Researcher: A tryptophan sits in a loop at this site, right beside a tyrosine. The target is a DUF3836 domain-containing protein from Bacteroides sp., and the binder is a 77-residue minibinder.

Target sequence: MRIFLVIMALNLLLCSPVRAQSLIGMPKEQVTELIKKEYTDFRKDQSVMKQRFNYLKYVNGKQTKTWIAYFSDEDLCTGTKLVCDYSEYDEMLDELDSKYRRTGDREWEYLRGTDTLNVSLTREEWYFVIRERKRKSAN

Starting binder: MVKKMNADELEREFLKRYRRGEGYSPEMVENAMKLSEEELDELIDRILGSLSDEEYEEYGEDAIQFRVETKIRLRKQ

Modelled complex:
Amino acid sequence: MRIFLVIMALNLLLCSPVRAQSLIGMPKEQVTELIKKEYTDFRKDQSVMKQRFNYLKYVNGKQTKTWIAYFSDEDLCTGTKLVCDYSEYDEMLDELDSKYRRTGDREWEYLRGTDTLNVSLTREEWYFVIRERKRKSAN
Amino acid sequence: MVKKMNADELEREFLKRYRRGEGYSPEMVENAMKLSEEELDELIDRILGSLSDEEYEEYGEDAIQFRVETKIRLRKQ
Repeated sequence: MRIFLVIMALNLLLCSPVRAQSLIGMPKEQVTELIKKEYTDFRKDQSVMKQRFNYLKYVNGKQTKTWIAYFSDEDLCTGTKLVCDYSEYDEMLDELDSKYRRTGDREWEYLRGTDTLNVSLTREEWYFVIRERKRKSAN
Repeated sequence: MVKKMNADELEREFLKRYRRGEGYSPEMVENAMKLSEEELDELIDRILGSLSDEEYEEYGEDAIQFRVETKIRLRKQ
């Protein structure tokens, strides 16, 4: 009985990737592997070659999403930006509302252990942007 | 009328506006859309390469966004 419950609990954790798969805090090499293995529609965009600017950029096959991950000097992800064509708007809004706790107009949060991640959506004329970053705890 | 700016002028305008606390403008995007893909990539590399470490921290993300927005606009033509 106890072994079965532990196995079920581990499987449930593995089957909930959205809550376990925020890129924030993840090493750059791990982000590269994760996207390569689990977000196979995204291709790495190598159009800007400045080595000291520490980021990764991916574009999906339809070119409706550009996913950017920023890294500290220690190669840990500090934030992400997803730049989306408006054709994605209704689907992305539904996804944000279903997966995160809404905290305001176009703002959400995601609780991960002792950390809180802030998620925001900003509308621009030609696209919208979803940003994720760690909430600053020093209020 | 959109003010005409070549790649060298766009680089200078980007830095000038950001020193004043302003972002890149729609006019800059319109001009960037006229560059070839190679010219656009070279422009963004030059902007990123010309930033001090402090400027890189403040403006680097917006230089990347400038390219991303330009490419989005091109796809919608």

How do they meet?

Modeller: Mainly through the binder's fourth helix, which lies across the target's strands and reaches that pair, Trp126 and Tyr127. All structures and changes in binding here come from computation, not measurement.

Researcher: Each trial builds on the best design so far. What about glutamine in place of the binder's Glu69 and asparagine in place of Lys76?

Modeller: The modelled interaction gets weaker, with no reliable pose. Glu69 hydrogen-bonds to the target's Tyr127, while Lys76 pairs with its Asp85 and rests on Trp126. Losing either charge could matter.

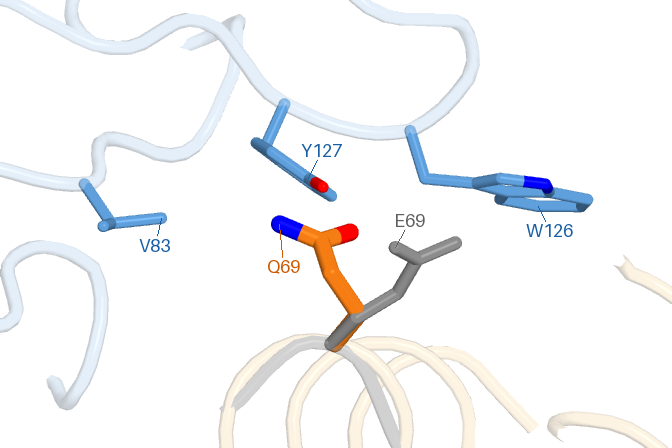
Glutamine in place of Glu69, overlaid on the earlier pose near Trp126 and Tyr127, with the old side chain gray, the new orange and target residues blue. Here and below, any dashes link polar atoms that lie close in one sampled model; the discussion ignores those that don't recur across predictions.

Researcher: Serine in place of Gly60, with glutamate in place of Gln65?

Modeller: Again the modelled interaction weakens, and placement is uncertain. Gly60 has no steady contact, but Gln65 hydrogen-bonds to the target's Lys81 and Tyr127. Glutamate cannot donate a hydrogen bond, which may contribute.

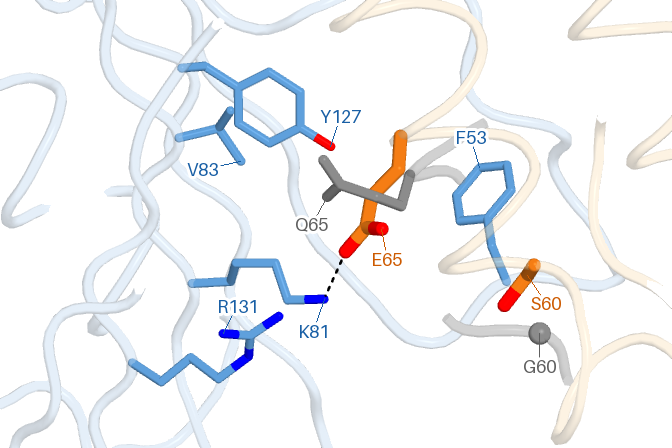
Serine in place of Gly60 and glutamate in place of Gln65, with target Phe53, Lys81 and Tyr127.

Researcher: Lysine in place of Glu61 and aspartate in place of Glu69?

Modeller: The modelled interaction is weaker, with no settled pose. Lysine would turn a salt bridge with the target's Lys81 into repulsion, and the shorter aspartate may not reach its Tyr127.

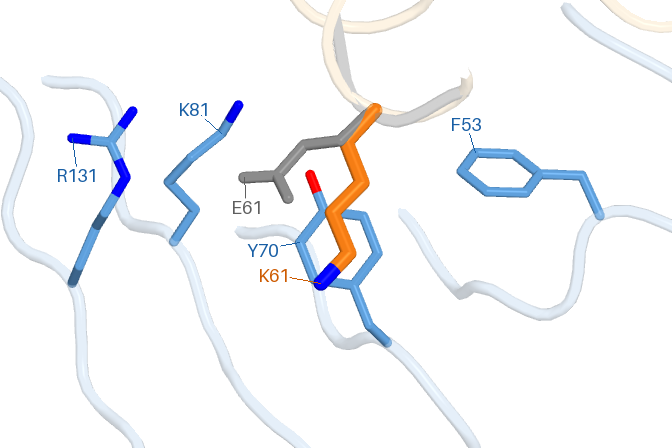
Lysine in place of Glu61, overlaid on the earlier pose near target Tyr70 and Lys81.

Researcher: Glutamate in place of Lys71?

Modeller: That weakens the modelled interaction and leaves the pose in doubt. Lys71 has no steady target contact here, so the contacts offer no explanation.

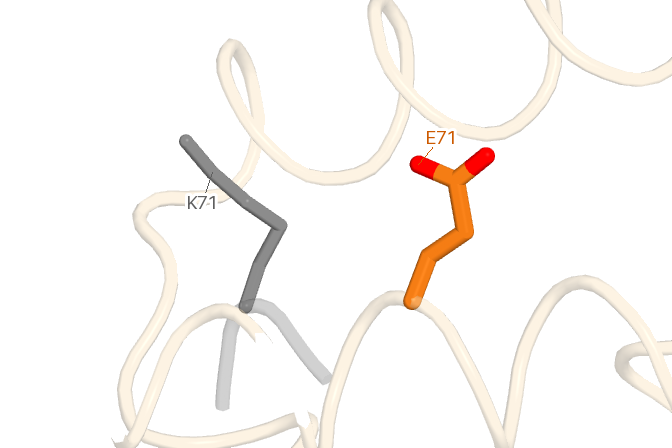
Glutamate in place of Lys71, overlaid on the earlier pose.

Researcher: Serine in place of Arg67?

Modeller: The modelled interaction gets stronger, making this the best design so far. Arginine bonds to the target's Asp45 and Ser47 but brings positive charge close to its Lys57, which serine only grazes. Relieving that repulsion may outweigh the lost bonds, although the binder's Lys71 now approaches Lys57 and pairs with the target's Asp45.

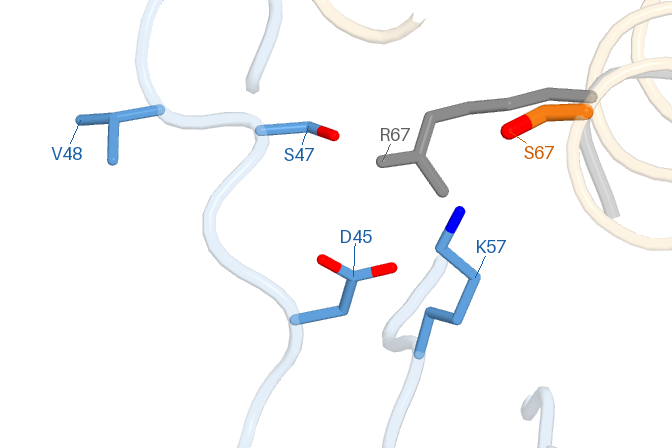
Serine in place of Arg67, with target Asp45, Ser47 and Lys57.

Researcher: Keeping Ser67, what about valine in place of Ile64 and glutamate in place of Lys71?

Modeller: The modelled interaction gets much weaker, without a dependable pose. Valine offers less surface to the target's Tyr55, and glutamate would repel the target's Asp45, Lys71's partner.

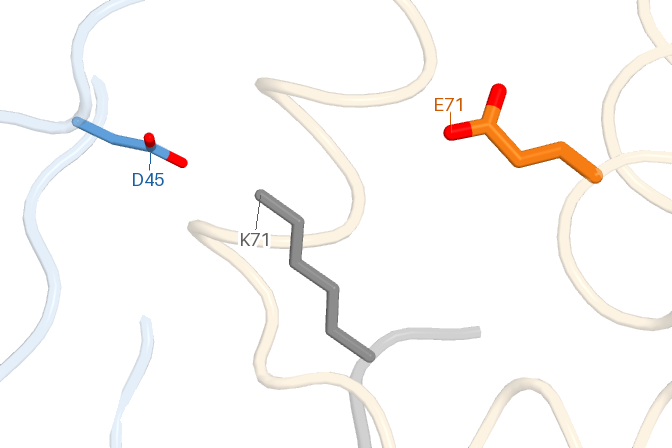
Glutamate in place of Lys71, overlaid on the earlier pose near target Asp45.

Researcher: Lysine in place of Glu61, with threonine in place of Ser67?

Modeller: A weaker modelled interaction results. Lys61 lies against the target's Phe53 and Tyr70 but gives up the salt bridge to Lys81, a plausible cost. Thr67 makes no lasting contact, and the binder's Lys76 stops resting on the target's Trp126.

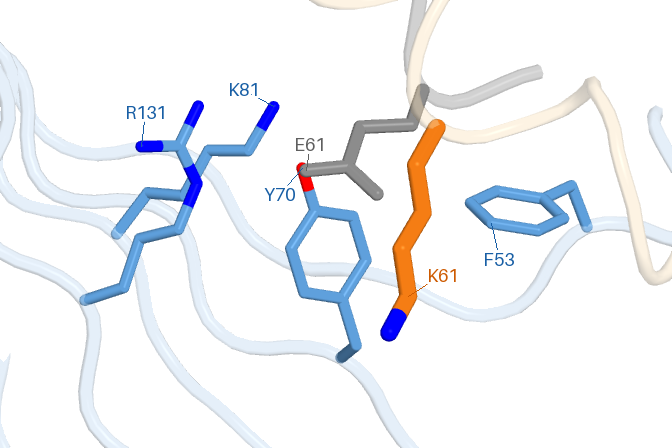
Lysine in place of Glu61, with target Phe53, Tyr70 and Lys81.

Researcher: Lysine in place of Glu69 and threonine in place of Ile72?

Modeller: The modelled interaction weakens sharply, and no clear pose emerges. Both original residues touch the target's Tyr127. Lysine cannot accept its hydrogen bond, and threonine offers less nonpolar cover, so both may hurt.

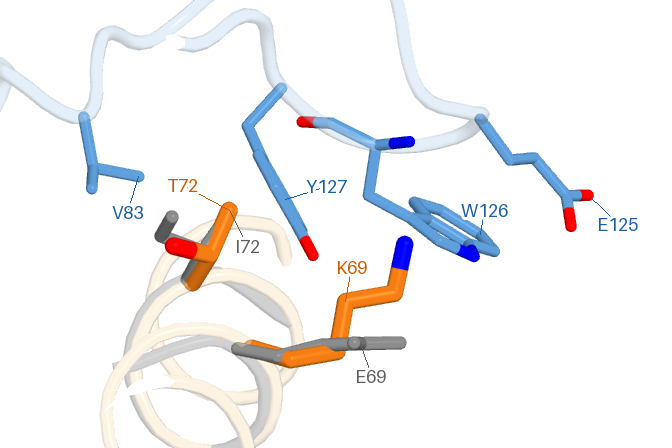
Lysine in place of Glu69 and threonine in place of Ile72, overlaid on the earlier pose near target Trp126 and Tyr127.

Researcher: And glutamate in place of Lys71 alone, now that Ser67 is present?

Modeller: The modelled interaction becomes much weaker, with placement unresolved. In this background, breaking the salt bridge to the target's Asp45 probably costs more than escaping its Lys57 gains.

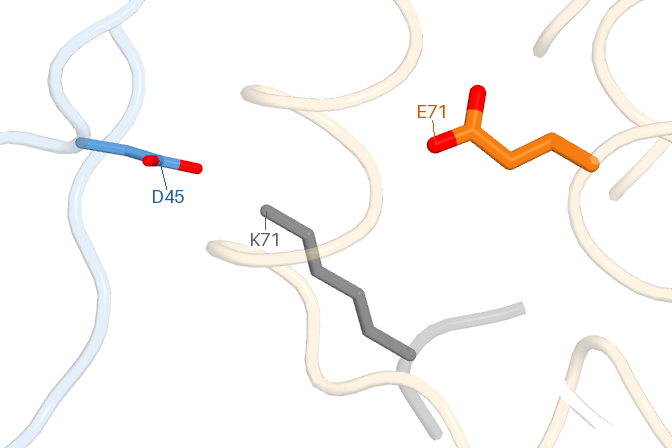
Glutamate in place of Lys71, overlaid on the Ser67 design's pose beside target Asp45.

Researcher: Arginine in place of Glu61 and phenylalanine in place of Ser67?

Modeller: They leave the modelled interaction far weaker and the pose unreliable. Arginine would face the target's positive Lys81, and a rigid ring may not fit where serine sits.

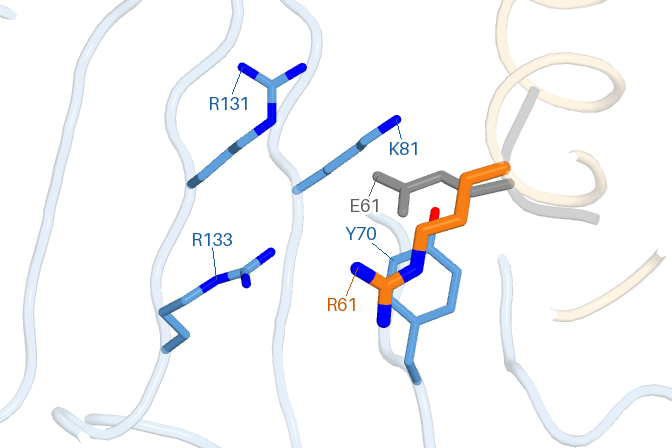
Arginine in place of Glu61, with target Tyr70, Lys81, Arg131 and Arg133.

Researcher: Valine in place of Ile64 by itself?

Modeller: The modelled interaction gets weaker. Valine still touches the target's Tyr55, but with one carbon fewer it presumably fills the space less well.

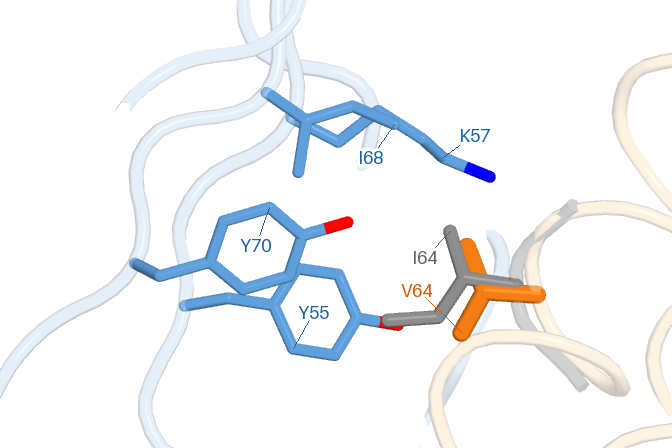
Valine in place of Ile64, with target Tyr55, Ile68 and Tyr70.

Researcher: Asparagine in place of Leu48, in the third helix?

Modeller: That also weakens the modelled interaction, and the pose becomes uncertain. Leucine lies against the target's Phe53, and a polar amide is probably a poor partner for that ring.

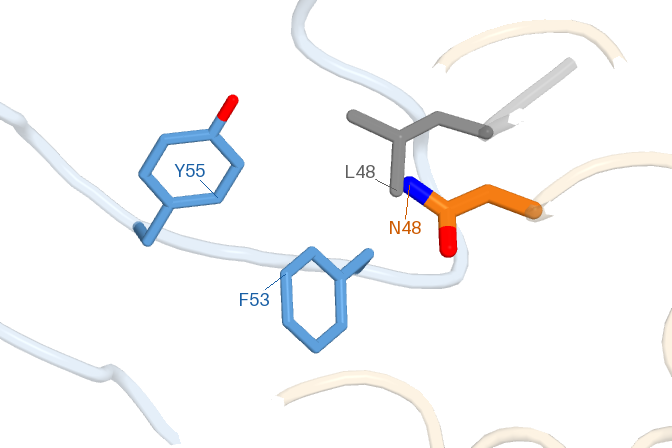
Asparagine in place of Leu48, with target Phe53 and Tyr55.

Researcher: Tyrosine in place of Ile64 and glycine in place of Gln65?

Modeller: The modelled interaction is much weaker, with no trustworthy arrangement. Tyrosine may be too bulky against the target's Tyr55. Glycine removes the side chain that bonds to its Lys81 and Tyr127, and tends to loosen helices.

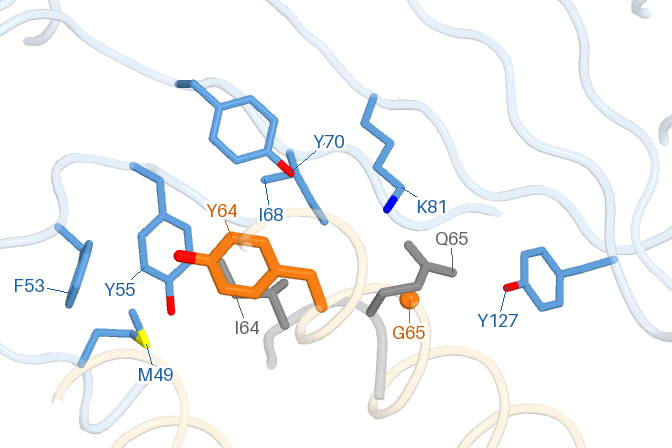
Tyrosine in place of Ile64 and glycine in place of Gln65, with target Tyr55, Lys81 and Tyr127.

Researcher: Lysine in place of Tyr56, with glutamate in place of Lys71?

Modeller: The modelled interaction gets much stronger, and both mutations are carried forward. Lys56 keeps tyrosine's contact with the target's Phe53 and hydrogen-bonds to the backbone of its Arg52. Glu71 pairs with the target's Lys57, despite lying near its Asp45. The binder's own Asp45 now forms the salt bridge to Arg52, as binder Leu51 and Asp53 let go. Glu71 alone was unfavorable, so its effect seems to depend on context; Lys56 has not been tried alone.

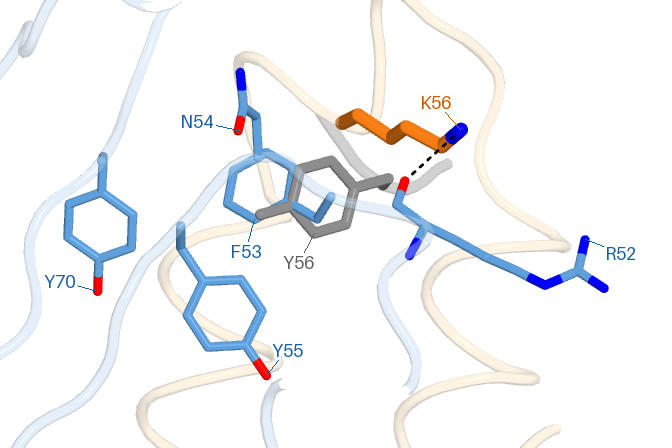
Lysine in place of Tyr56, with target Arg52, Phe53 and Tyr55.

Researcher: From there, phenylalanine in place of Tyr59?

Modeller: The modelled interaction weakens greatly. Tyr59 has no steady target contact. Phe59 reaches the target's Phe53, but the binder's Lys56 and Glu61 lose that ring, and its Asp45 stops packing against the target's Arg52. The new contact may displace better ones.

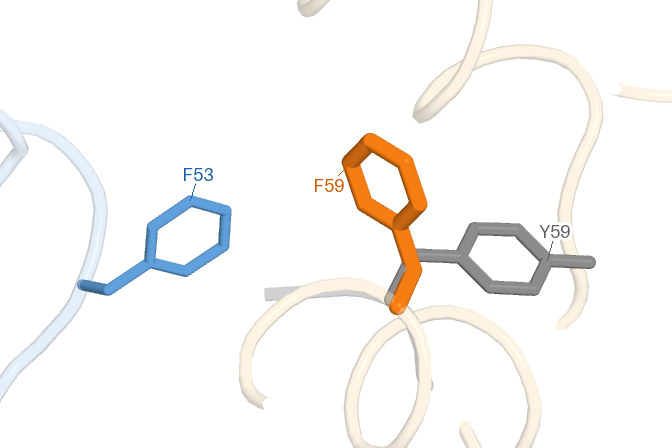
Phenylalanine in place of Tyr59, with target Phe53.

Researcher: Serine in place of Asp41 and leucine in place of Ile72?

Modeller: A far weaker modelled interaction follows. Ser41 adds a hydrogen bond to the target's Arg52, and Leu72 still meets its Tyr127. However, the binder's Lys56 and Glu61 again leave the target's Phe53, which may be the cost. Neither mutation can be singled out.

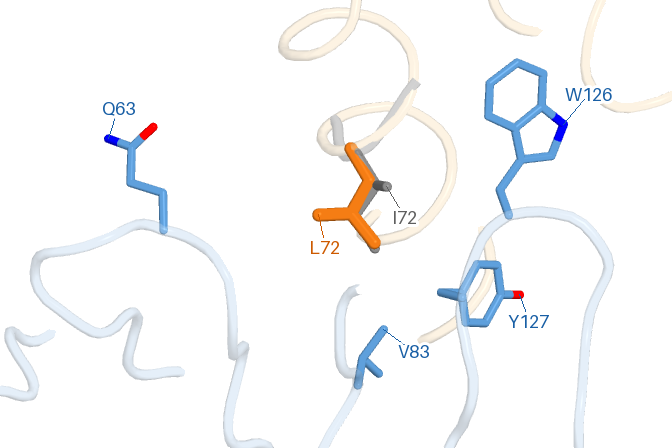
Leucine in place of Ile72, with target Val83, Trp126 and Tyr127.

Researcher: Glutamate in place of Met28, in the second helix?

Modeller: The modelled interaction gets much weaker. Neither residue steadily touches the target, and small contact gains elsewhere do not explain it. A charge here might disturb the binder's own fold.

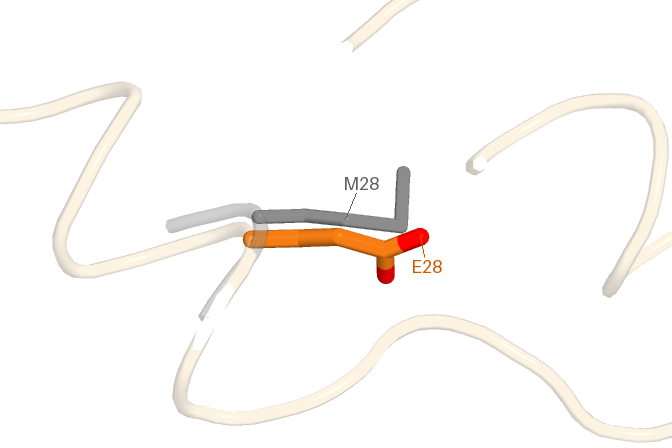
Glutamate in place of Met28 in the binder.

Researcher: Histidine in place of Gln65 and valine in place of Thr70?

Modeller: The modelled interaction strengthens, so both join the best design so far. His65 keeps the hydrogen bonds to the target's Lys81 and Tyr127 and lays its ring against Tyr127. The binder's Asp45 gains a backbone hydrogen bond with the target's Arg52. Position 70 makes no steady contact either way, but could help through the fold, so the credit cannot be divided.

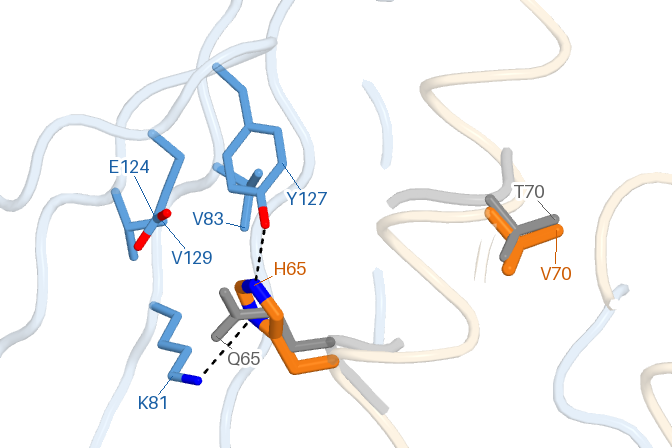
Histidine in place of Gln65 and valine in place of Thr70, with target Lys81, Val83 and Tyr127.

Researcher: Isoleucine in place of Val68 and glutamine in place of Arg75?

Modeller: The modelled interaction becomes far weaker, and the binder shifts. Valine sits on the target's Thr66 and Val83, whereas isoleucine meets its Tyr55 and Ile68, perhaps for lack of room. Gln75 loses arginine's contact with the target's Gln63, while Lys56 and His65 stop packing against their aromatic partners.

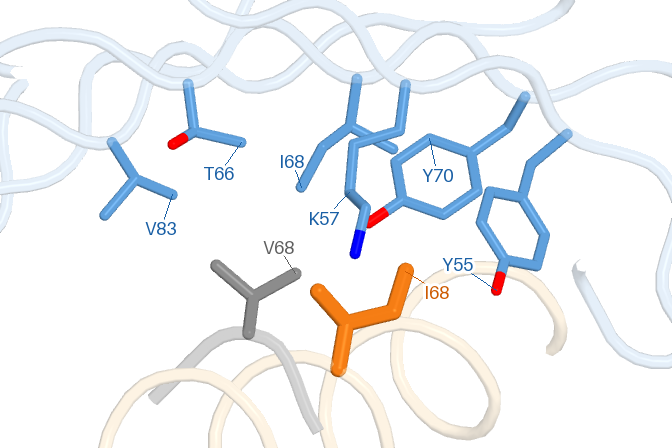
Isoleucine in place of Val68, with target Tyr55, Thr66, Ile68 and Val83.

Researcher: Which design is best overall?

Modeller: The one carrying Lys56, His65, Ser67, Val70 and Glu71. Its modelled interaction is much stronger than the starting design's, and its interface is predicted with confidence.

Final binder: MVKKMNADELEREFLKRYRRGEGYSPEMVENAMKLSEEELDELIDRILGSLSDEEKEEYGEDAIHFSVEVEIRLRKQ

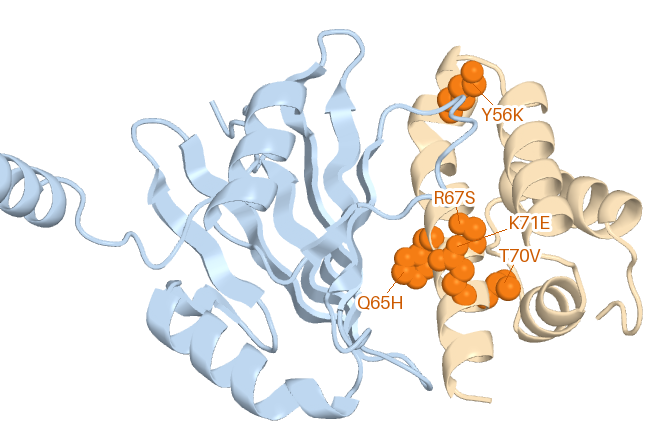
The final complex, with the target pale blue, the binder pale orange and side chains that differ from the start as orange spheres.

Researcher: What does this target want from a binder?

Modeller: The predictions favor well-fitted nonpolar side chains: Leu48 on the target's Phe53, Ile64 among its Phe53, Tyr55 and Tyr70, Val68 on its Thr66 and Val83, and Ile72 on its Tyr127. That tyrosine also takes hydrogen bonds and packing from the binder's His65 and Glu69, while the binder's Arg73 and Lys76 cover the neighboring Trp126.

Around these, they favor matched charges: binder Asp45 with target Arg52, Glu61 with the target's Lys81 and Arg131 patch, and Lys76 with target Asp85. Position 67 does best with a small serine, and Glu71 pairs favorably with the target's Lys57 only alongside binder Lys56.

They argue against shrinking Ile64, making Leu48 polar, charging Met28 or removing Tyr59's hydroxyl. On evidence from paired mutations only, they also disfavor positive charge at 61, replacing Glu69 and added bulk at 64 or 68.